# Tuning a nanobody against a DNA ligase BRCT domain

The target is the BRCT domain of DNA ligase from the bacterium Dichelobacter nodosus. The binder is a nanobody, whose three binding loops (CDR1, CDR2 and CDR3) meet a site made mostly of loop and helix residues.

Target sequence: IIDAPLLGKTVVITGTLPSLSRAEAQKRLETLGAKVTSQVSRQTDFLLLGADAGSKLARAQAFSVPIIDEAQLQTWWQHYGNAV

Starting nanobody: QVQLVESGGGLVQAGGSLRLSCAASGSDSNFFLTGWYRQAPGKQRELVAAIDLLRLAHYADSVKGRFTISRGNAKNTVYLQMNSLSVEDTAVYYCAATNYFSLNLGYPESQFAYWGQGTQVTVSS

Computed backbone of the complex, before any changes:
């Protein structure tokens, strides 16, 4: 079992998520071990993308940073997360 | 400048096993999602299995319990262990990968930016 599957990973959240608030998504990512930052860089491991994402999406694409959506976070949460 | 190269295909008797490998070449070849598709003659290409960067795997119903997808960290290599093969598994198997993936859209081929050339798997009865 990996208790912190995102340990060592840096994540940026951008845009409006369909069901989670940004704060809720951030707490879930942090519970899984990730560091959530506000700026996309070459060090960013993935971008969590919501609607109306703006310039952070363009930066992620320019740096070849993987891009995922809330459904992926929910799947990881159900598989790895503890009840909170 | 990413290239995906499949290996491990071939001819095998029904009930047998094969292990496919997909190696990514080039720098910056850590993909969020890597998967295997297959296409039998006269059929549409279908998803077999996919694995994300956290090693969480998804399988088509037709292969669950028989196939296992896995990920090697050091080489950006993804494996498909295929056990209990039957003639229905005969197909060209393609490795596919992407850094841009929306799970809400499922696993359509259009979400995968990189594709290998395919490796033939033939299961004889």
């Amino acid at each position: 079992i990996i208790d912190a599957p995102l340990l060592g990973k840096t994540v940026v959240i951008t845009g409006t998520l369909p069901s989670l608030s940004r704060a809720e998504a951030q707490k879930r990512l942090e519970t899984l071990g990730a560091k959530v930052t506000s700026q996309v860089s070459r060090q960013t491991d993935f971008l969590l993308l919501g609607a109306d994402a703006g310039s952070k999406l363009a930066r992620a694409q320019a740096f070849s940073v993987p891009i995922i959506d809330e459904a992926q976070l929910q799947t990881w949460w159900q598989h790895y997360g503890n009840a909170v | 400048q990413v290239q995906l190269v499949e290996s491990g295909g071939g001819l095998v008797q029904a009930g047998g096993s094969l292990r496919l490998s997909c190696a990514a070449s080039g720098s910056d070849s850590n993909f969020f999602l890597t998967g295997w598709y297959r296409q039998a003659p006269g059929k549409q290409r279908e998803l077999v299995a996919a694995i994300d960067l956290l090693r969480l795997a998804h399988y088509a119903d037709s292969v669950k319990g028989r196939f296992t997808i896995s990920r090697g960290n050091a080489k950006n290599t993804v494996y498909l262990q295929m056990n209990s093969l039957s003639v229905e598994d005969t197909a060209v198997y393609y490795c596919a990968a992407t850094n841009y993936f929306s799970l809400n859209l499922g696993y359509p081929e259009s979400q995968f930016a990189y594709w290998g050339q395919g490796t033939q798997v033939t299961v004889s009865s």

On the target, the site follows a loop from S64 to D69 into a helix carrying A71, Q72, T75, W76, H79 and Y80, with P5 and L6 alongside. Numbering is sequential along each chain and follows no antibody scheme.

Every structure and outcome here is computed, and none has been confirmed by experiment. Each variant is compared with the parent, meaning the best design up to that point.

## 1. What does L54I do in CDR2?

L54I is predicted to improve binding, and this variant becomes the parent. Leucine rests against the target's P5, L6, W76 and Y80, with a backbone hydrogen bond to Y80. Isoleucine keeps only L6 and W76, and the binder's D52 loses its bond to target Q72. These losses don't explain the gain, though a side chain that branches closer to the backbone may suit this hydrophobic patch.

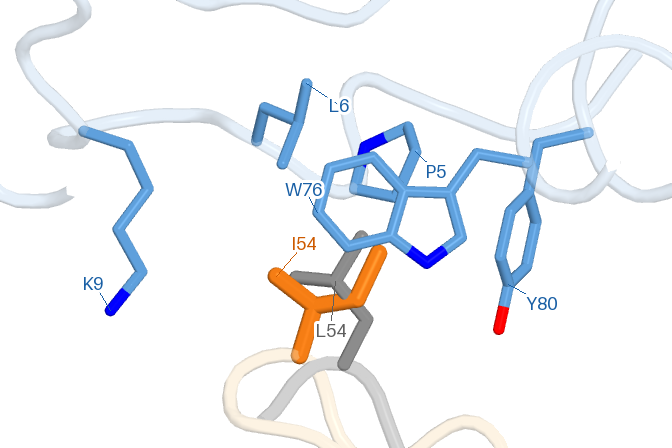
L54I beside target P5, L6, W76 and Y80, with the old side chain in gray, the new one in orange and target residues in blue. These views use one predicted model apiece and draw its polar contacts as dashes; the discussion ignores those that don't recur across predictions.

## 2. How does N30R play out in CDR1?

N30R leaves predicted binding about the same, so the parent stays. Asparagine only grazes the target's P66, while the longer arginine reaches the backbone of target R42 and T44. Its new hydrogen bonds there may only just repay the cost of pinning down a flexible side chain.

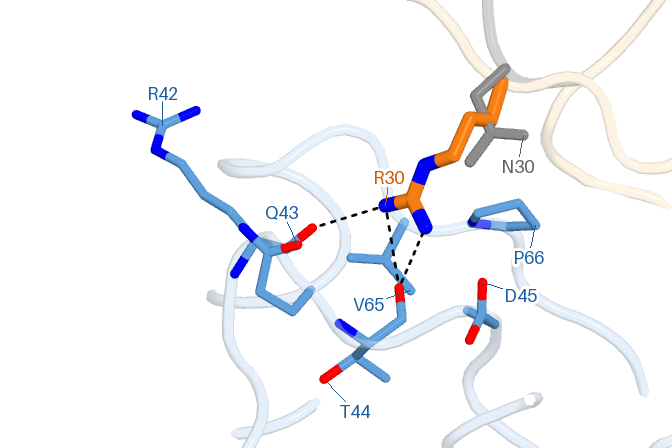
N30R near target R42, T44 and P66.

## 3. What happens with Y100E in CDR3?

Y100E is predicted to impair binding severely and is set aside. Tyrosine lies against the target's I67, a nonpolar partner that probably suits a ring better than a charged glutamate. The variant cannot be placed reliably on the target, so its contacts are unknown.

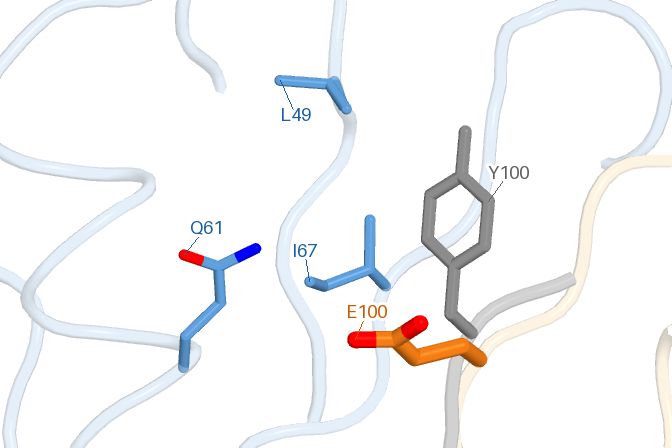
Y100E with target L49, Q61 and I67.

## 4. What comes of D52F in CDR2?

D52F is predicted to diminish binding sharply, and aspartate stays. In the parent it both touches and hydrogen-bonds to the target's W76. Phenylalanine cannot form that bond and may be too bulky, although there is no trustworthy model of this complex to check against.

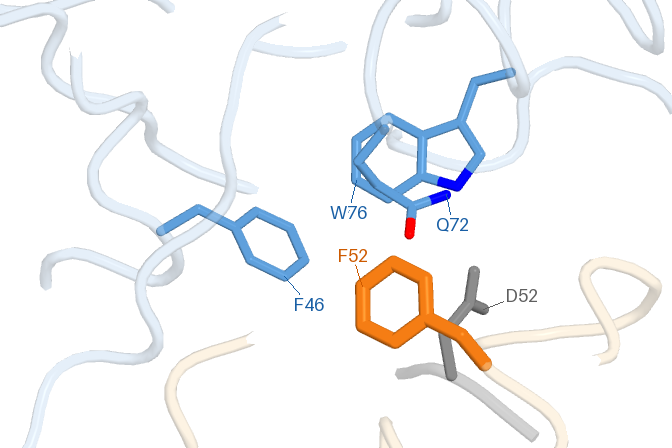
D52F with target F46, Q72 and W76.

## 5. How does CDR3 take to L103W?

L103W is predicted to impair binding and is not kept. Leucine sits against A71 and T75 on the target helix. Tryptophan contacts A71 and Q72 and hydrogen-bonds to the latter, but the backbone bond between binder F101 and target I67 disappears. The large ring may win its own contacts by pulling CDR3 out of line.

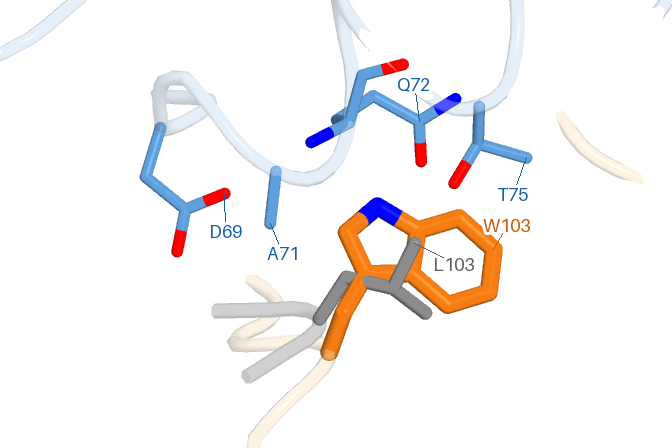
L103W beside target A71, Q72 and T75.

## 6. What does S102N change?

S102N is predicted to diminish binding, so serine remains. This CDR3 serine hydrogen-bonds to the target's D69, which asparagine hardly reaches. Both side chains can donate a hydrogen bond, so the short hydroxyl probably has the better geometry.

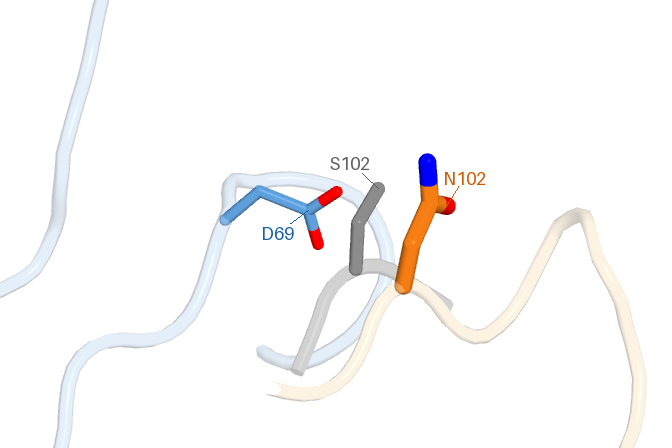
S102N next to target D69.

## 7. What is the effect of N99L in CDR3?

N99L is predicted to boost binding strongly and joins L54I in the parent. Leucine retains asparagine's contact with target P66 and its backbone bond to I67, and also reaches S64. The binder's S29 now touches S64 too, and hydrogen-bonds to its backbone. A nonpolar side chain is likely a better neighbor for the proline ring than an amide.

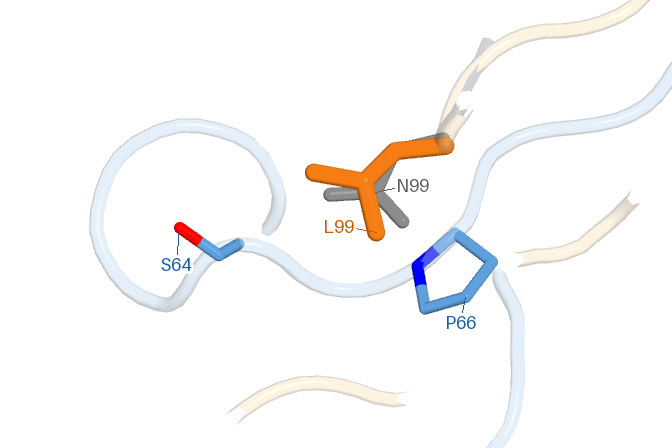
N99L with target S64 and P66.

## 8. How does L99F compare?

L99F is predicted to impair binding, and leucine holds its place. Phenylalanine meets the same target residues, S64 and P66, and preserves the backbone bond to I67. Elsewhere, binder L53 loses touch with target K9. The local contacts offer no explanation, though the rigid ring may shift how the nanobody sits.

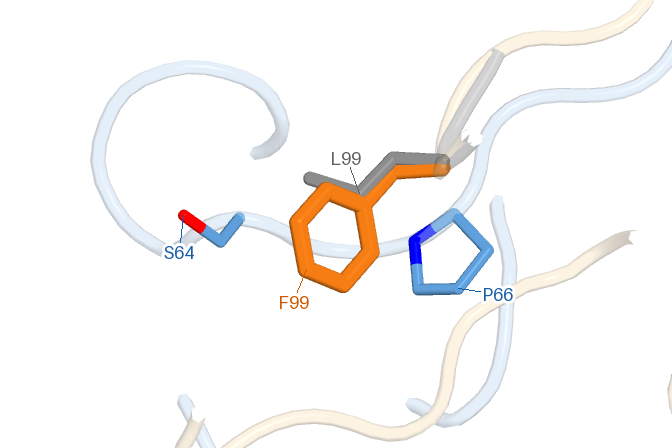
L99F beside target S64 and P66.

## 9. What does F32Y do in CDR1?

F32Y is predicted to diminish binding greatly and is dropped. Phenylalanine nestles among the target's I68, Q72 and W76. Tyrosine keeps them all, adds P66 and hydrogen-bonds to Q72, so the contacts alone would suggest a gain. One possibility is that the hydroxyl crowds a snug site or gives up more favorable bonds to water.

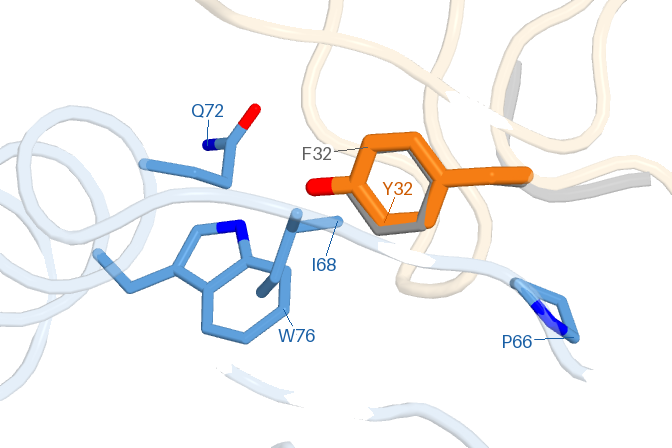
F32Y among target P66, I68, Q72 and W76.

## 10. What follows from L99E?

L99E is predicted to impair binding heavily, leaving the parent as it is. The backbone bond to target I67 survives, but this position's packing against S64 and P66 is gone. Binder S29 also loses its bond to target S64, while binder N30 picks up P66. A carboxylate probably prefers water to the surface that leucine covers.

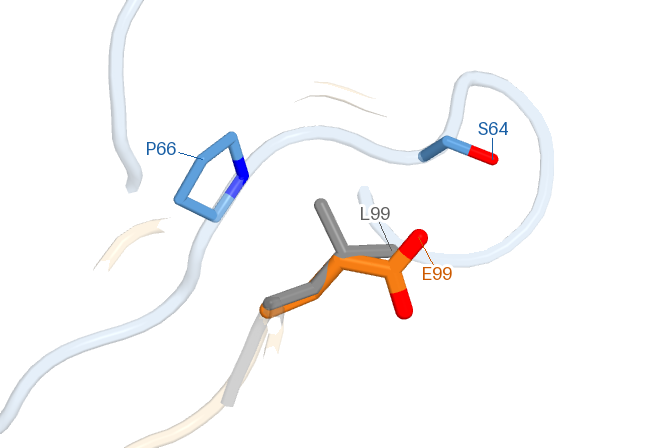
L99E near target S64 and P66.

## 11. How does I54L fare in the current parent?

I54L, which restores the starting residue, is predicted to diminish binding sharply, so isoleucine stays. Both side chains now contact the target's L6, W76 and Y80. Leucine adds a backbone hydrogen bond to Y80, while binder L53 parts from target K9. That hardly accounts for so large a drop, but both comparisons at this position favor isoleucine, which suggests that shape matters.

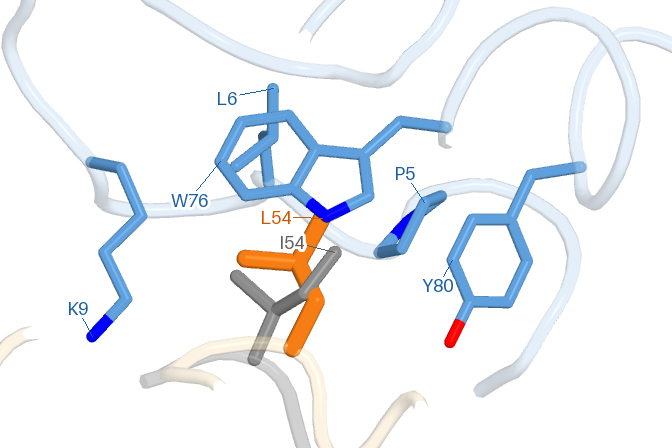
I54L with target L6, K9, W76 and Y80.

## 12. What does Y100W bring to CDR3?

Y100W is predicted to impair binding and is not carried forward. Tryptophan keeps tyrosine's contact with target I67 and extends to Q61, while the contact between binder L53 and target K9 is lost. The penalty is milder than with glutamate, suggesting that a ring suits this spot and that tyrosine is nearer the preferred size.

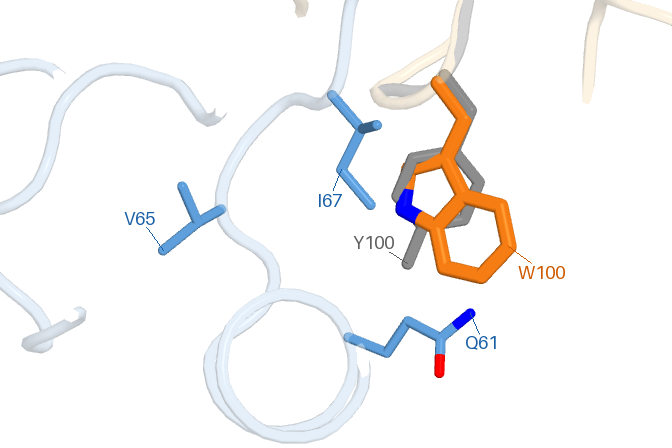
Y100W beside target Q61, V65 and I67.

## 13. What happens with S29H in CDR1?

S29H has little effect on predicted binding, and the parent stands. Histidine still touches the target's S64 but lacks serine's hydrogen bond to its backbone. That bond therefore seems to contribute little.

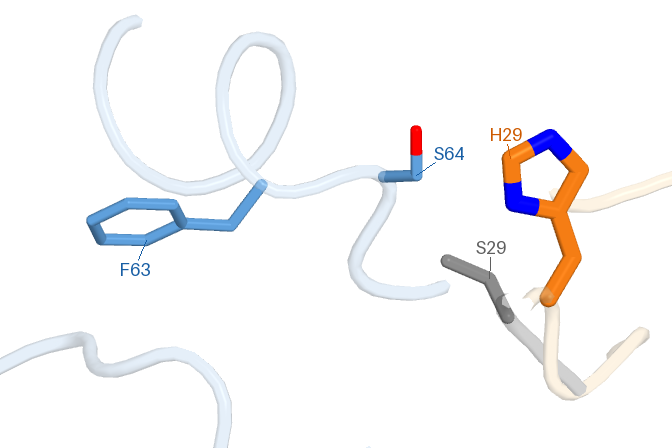
S29H near target F63 and S64.

## 14. How does N104S play out in CDR3?

N104S is predicted to boost binding and becomes part of the parent. Asparagine only brushes the target's D69 and A71, whereas serine hydrogen-bonds to D69 through both backbone and side chain, a plausible source of the gain.

Other contacts shift as well. Binder L103 gains target Q72, binder S102 loses its bond to D69, and binder S29 and L53 no longer pack against target S64 and K9, respectively.

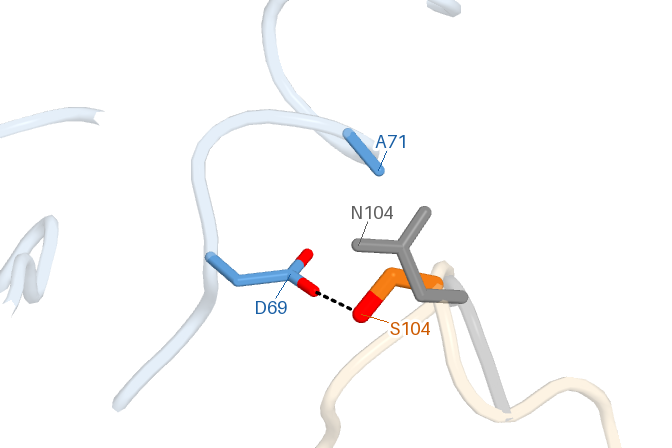
N104S with target D69 and A71.

## 15. What comes of L103G?

With L103G, predicted binding is essentially unchanged, and the parent keeps leucine. Glycine holds the backbone bond to target D69 but gives up the packing against A71 and Q72. Binder D52 loses its bond to Q72, and binder S104 its bonds to D69.

Meanwhile, the binder's S29, L53 and F101 settle against target S64, F46 and Q72, respectively. These contacts may offset the losses, and the leucine side chain appears dispensable.

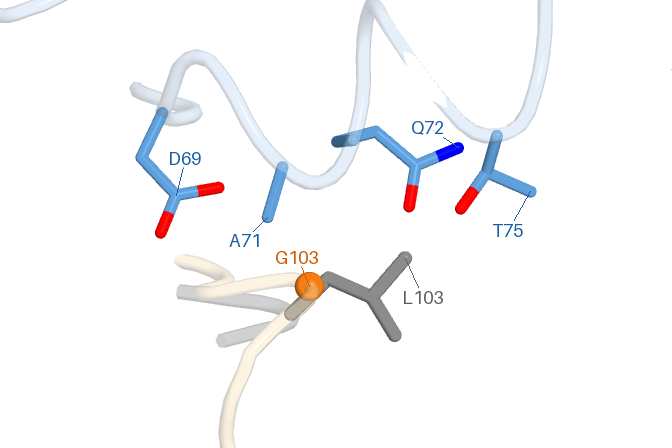
L103G beside target D69, A71 and Q72.

## 16. What does S104H change?

S104H is predicted to bind about as well as the parent, which keeps serine. Histidine makes the same backbone and side-chain hydrogen bonds to the target's D69. Bonding to that aspartate may count for more here than side-chain size.

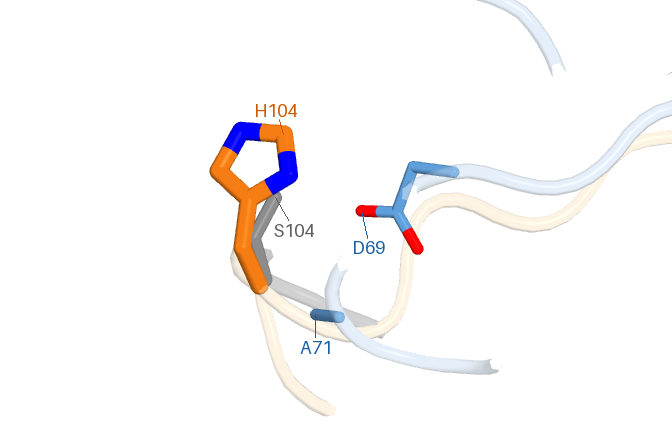
S104H next to target D69 and A71.

## 17. What is the effect of S29D?

S29D makes no clear difference to predicted binding and is not adopted. In this parent, serine only skims the target's S64, and aspartate does the same. The new charge probably stays in water at the rim of the interface.

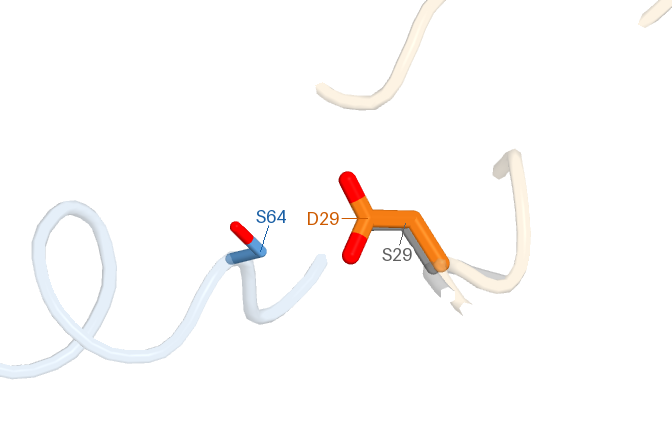
S29D near target S64.

## What this target wants from a binder

The best design overall is variant 14, which carries L54I/N99L/N104S. It is predicted to bind far better than the starting nanobody, and its interface is modelled with confidence.

Final nanobody: QVQLVESGGGLVQAGGSLRLSCAASGSDSNFFLTGWYRQAPGKQRELVAAIDLIRLAHYADSVKGRFTISRGNAKNTVYLQMNSLSVEDTAVYYCAATLYFSLSLGYPESQFAYWGQGTQVTVSS

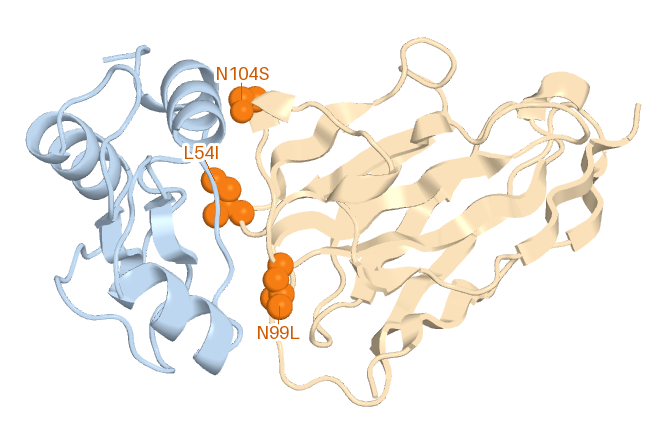
The whole final complex, with the target in pale blue, the binder in pale orange and the side chains changed by L54I/N99L/N104S as orange spheres.

The predictions favor closely fitted side chains around the target's W76. On the binder, that means phenylalanine at 32 against target P66, I68, Q72 and W76, aspartate at 52 bonding to Q72 and W76, and isoleucine at 54 against L6, W76 and Y80. Even the conservative edits F32Y and I54L carry large predicted costs.

Along the target loop, the models pair the backbone of binder residues 99 and 101 with target I67. They favor a medium-sized nonpolar side chain, leucine, at 99 to cover target S64 and P66, and tyrosine at 100 against I67. Near target D69, they prefer well-placed hydrogen bond donors: serine at binder position 102, and serine or histidine at 104. Binder positions 29 and 30 tolerate the edits tried, and 103 can do without a side chain.

The predictions argue against glutamate at binder positions 99 and 100, and against larger aromatic side chains at 52, 99, 100 and 103. They also give no automatic reward for an extra hydrogen bond, since several variants gain one and fare the same or worse.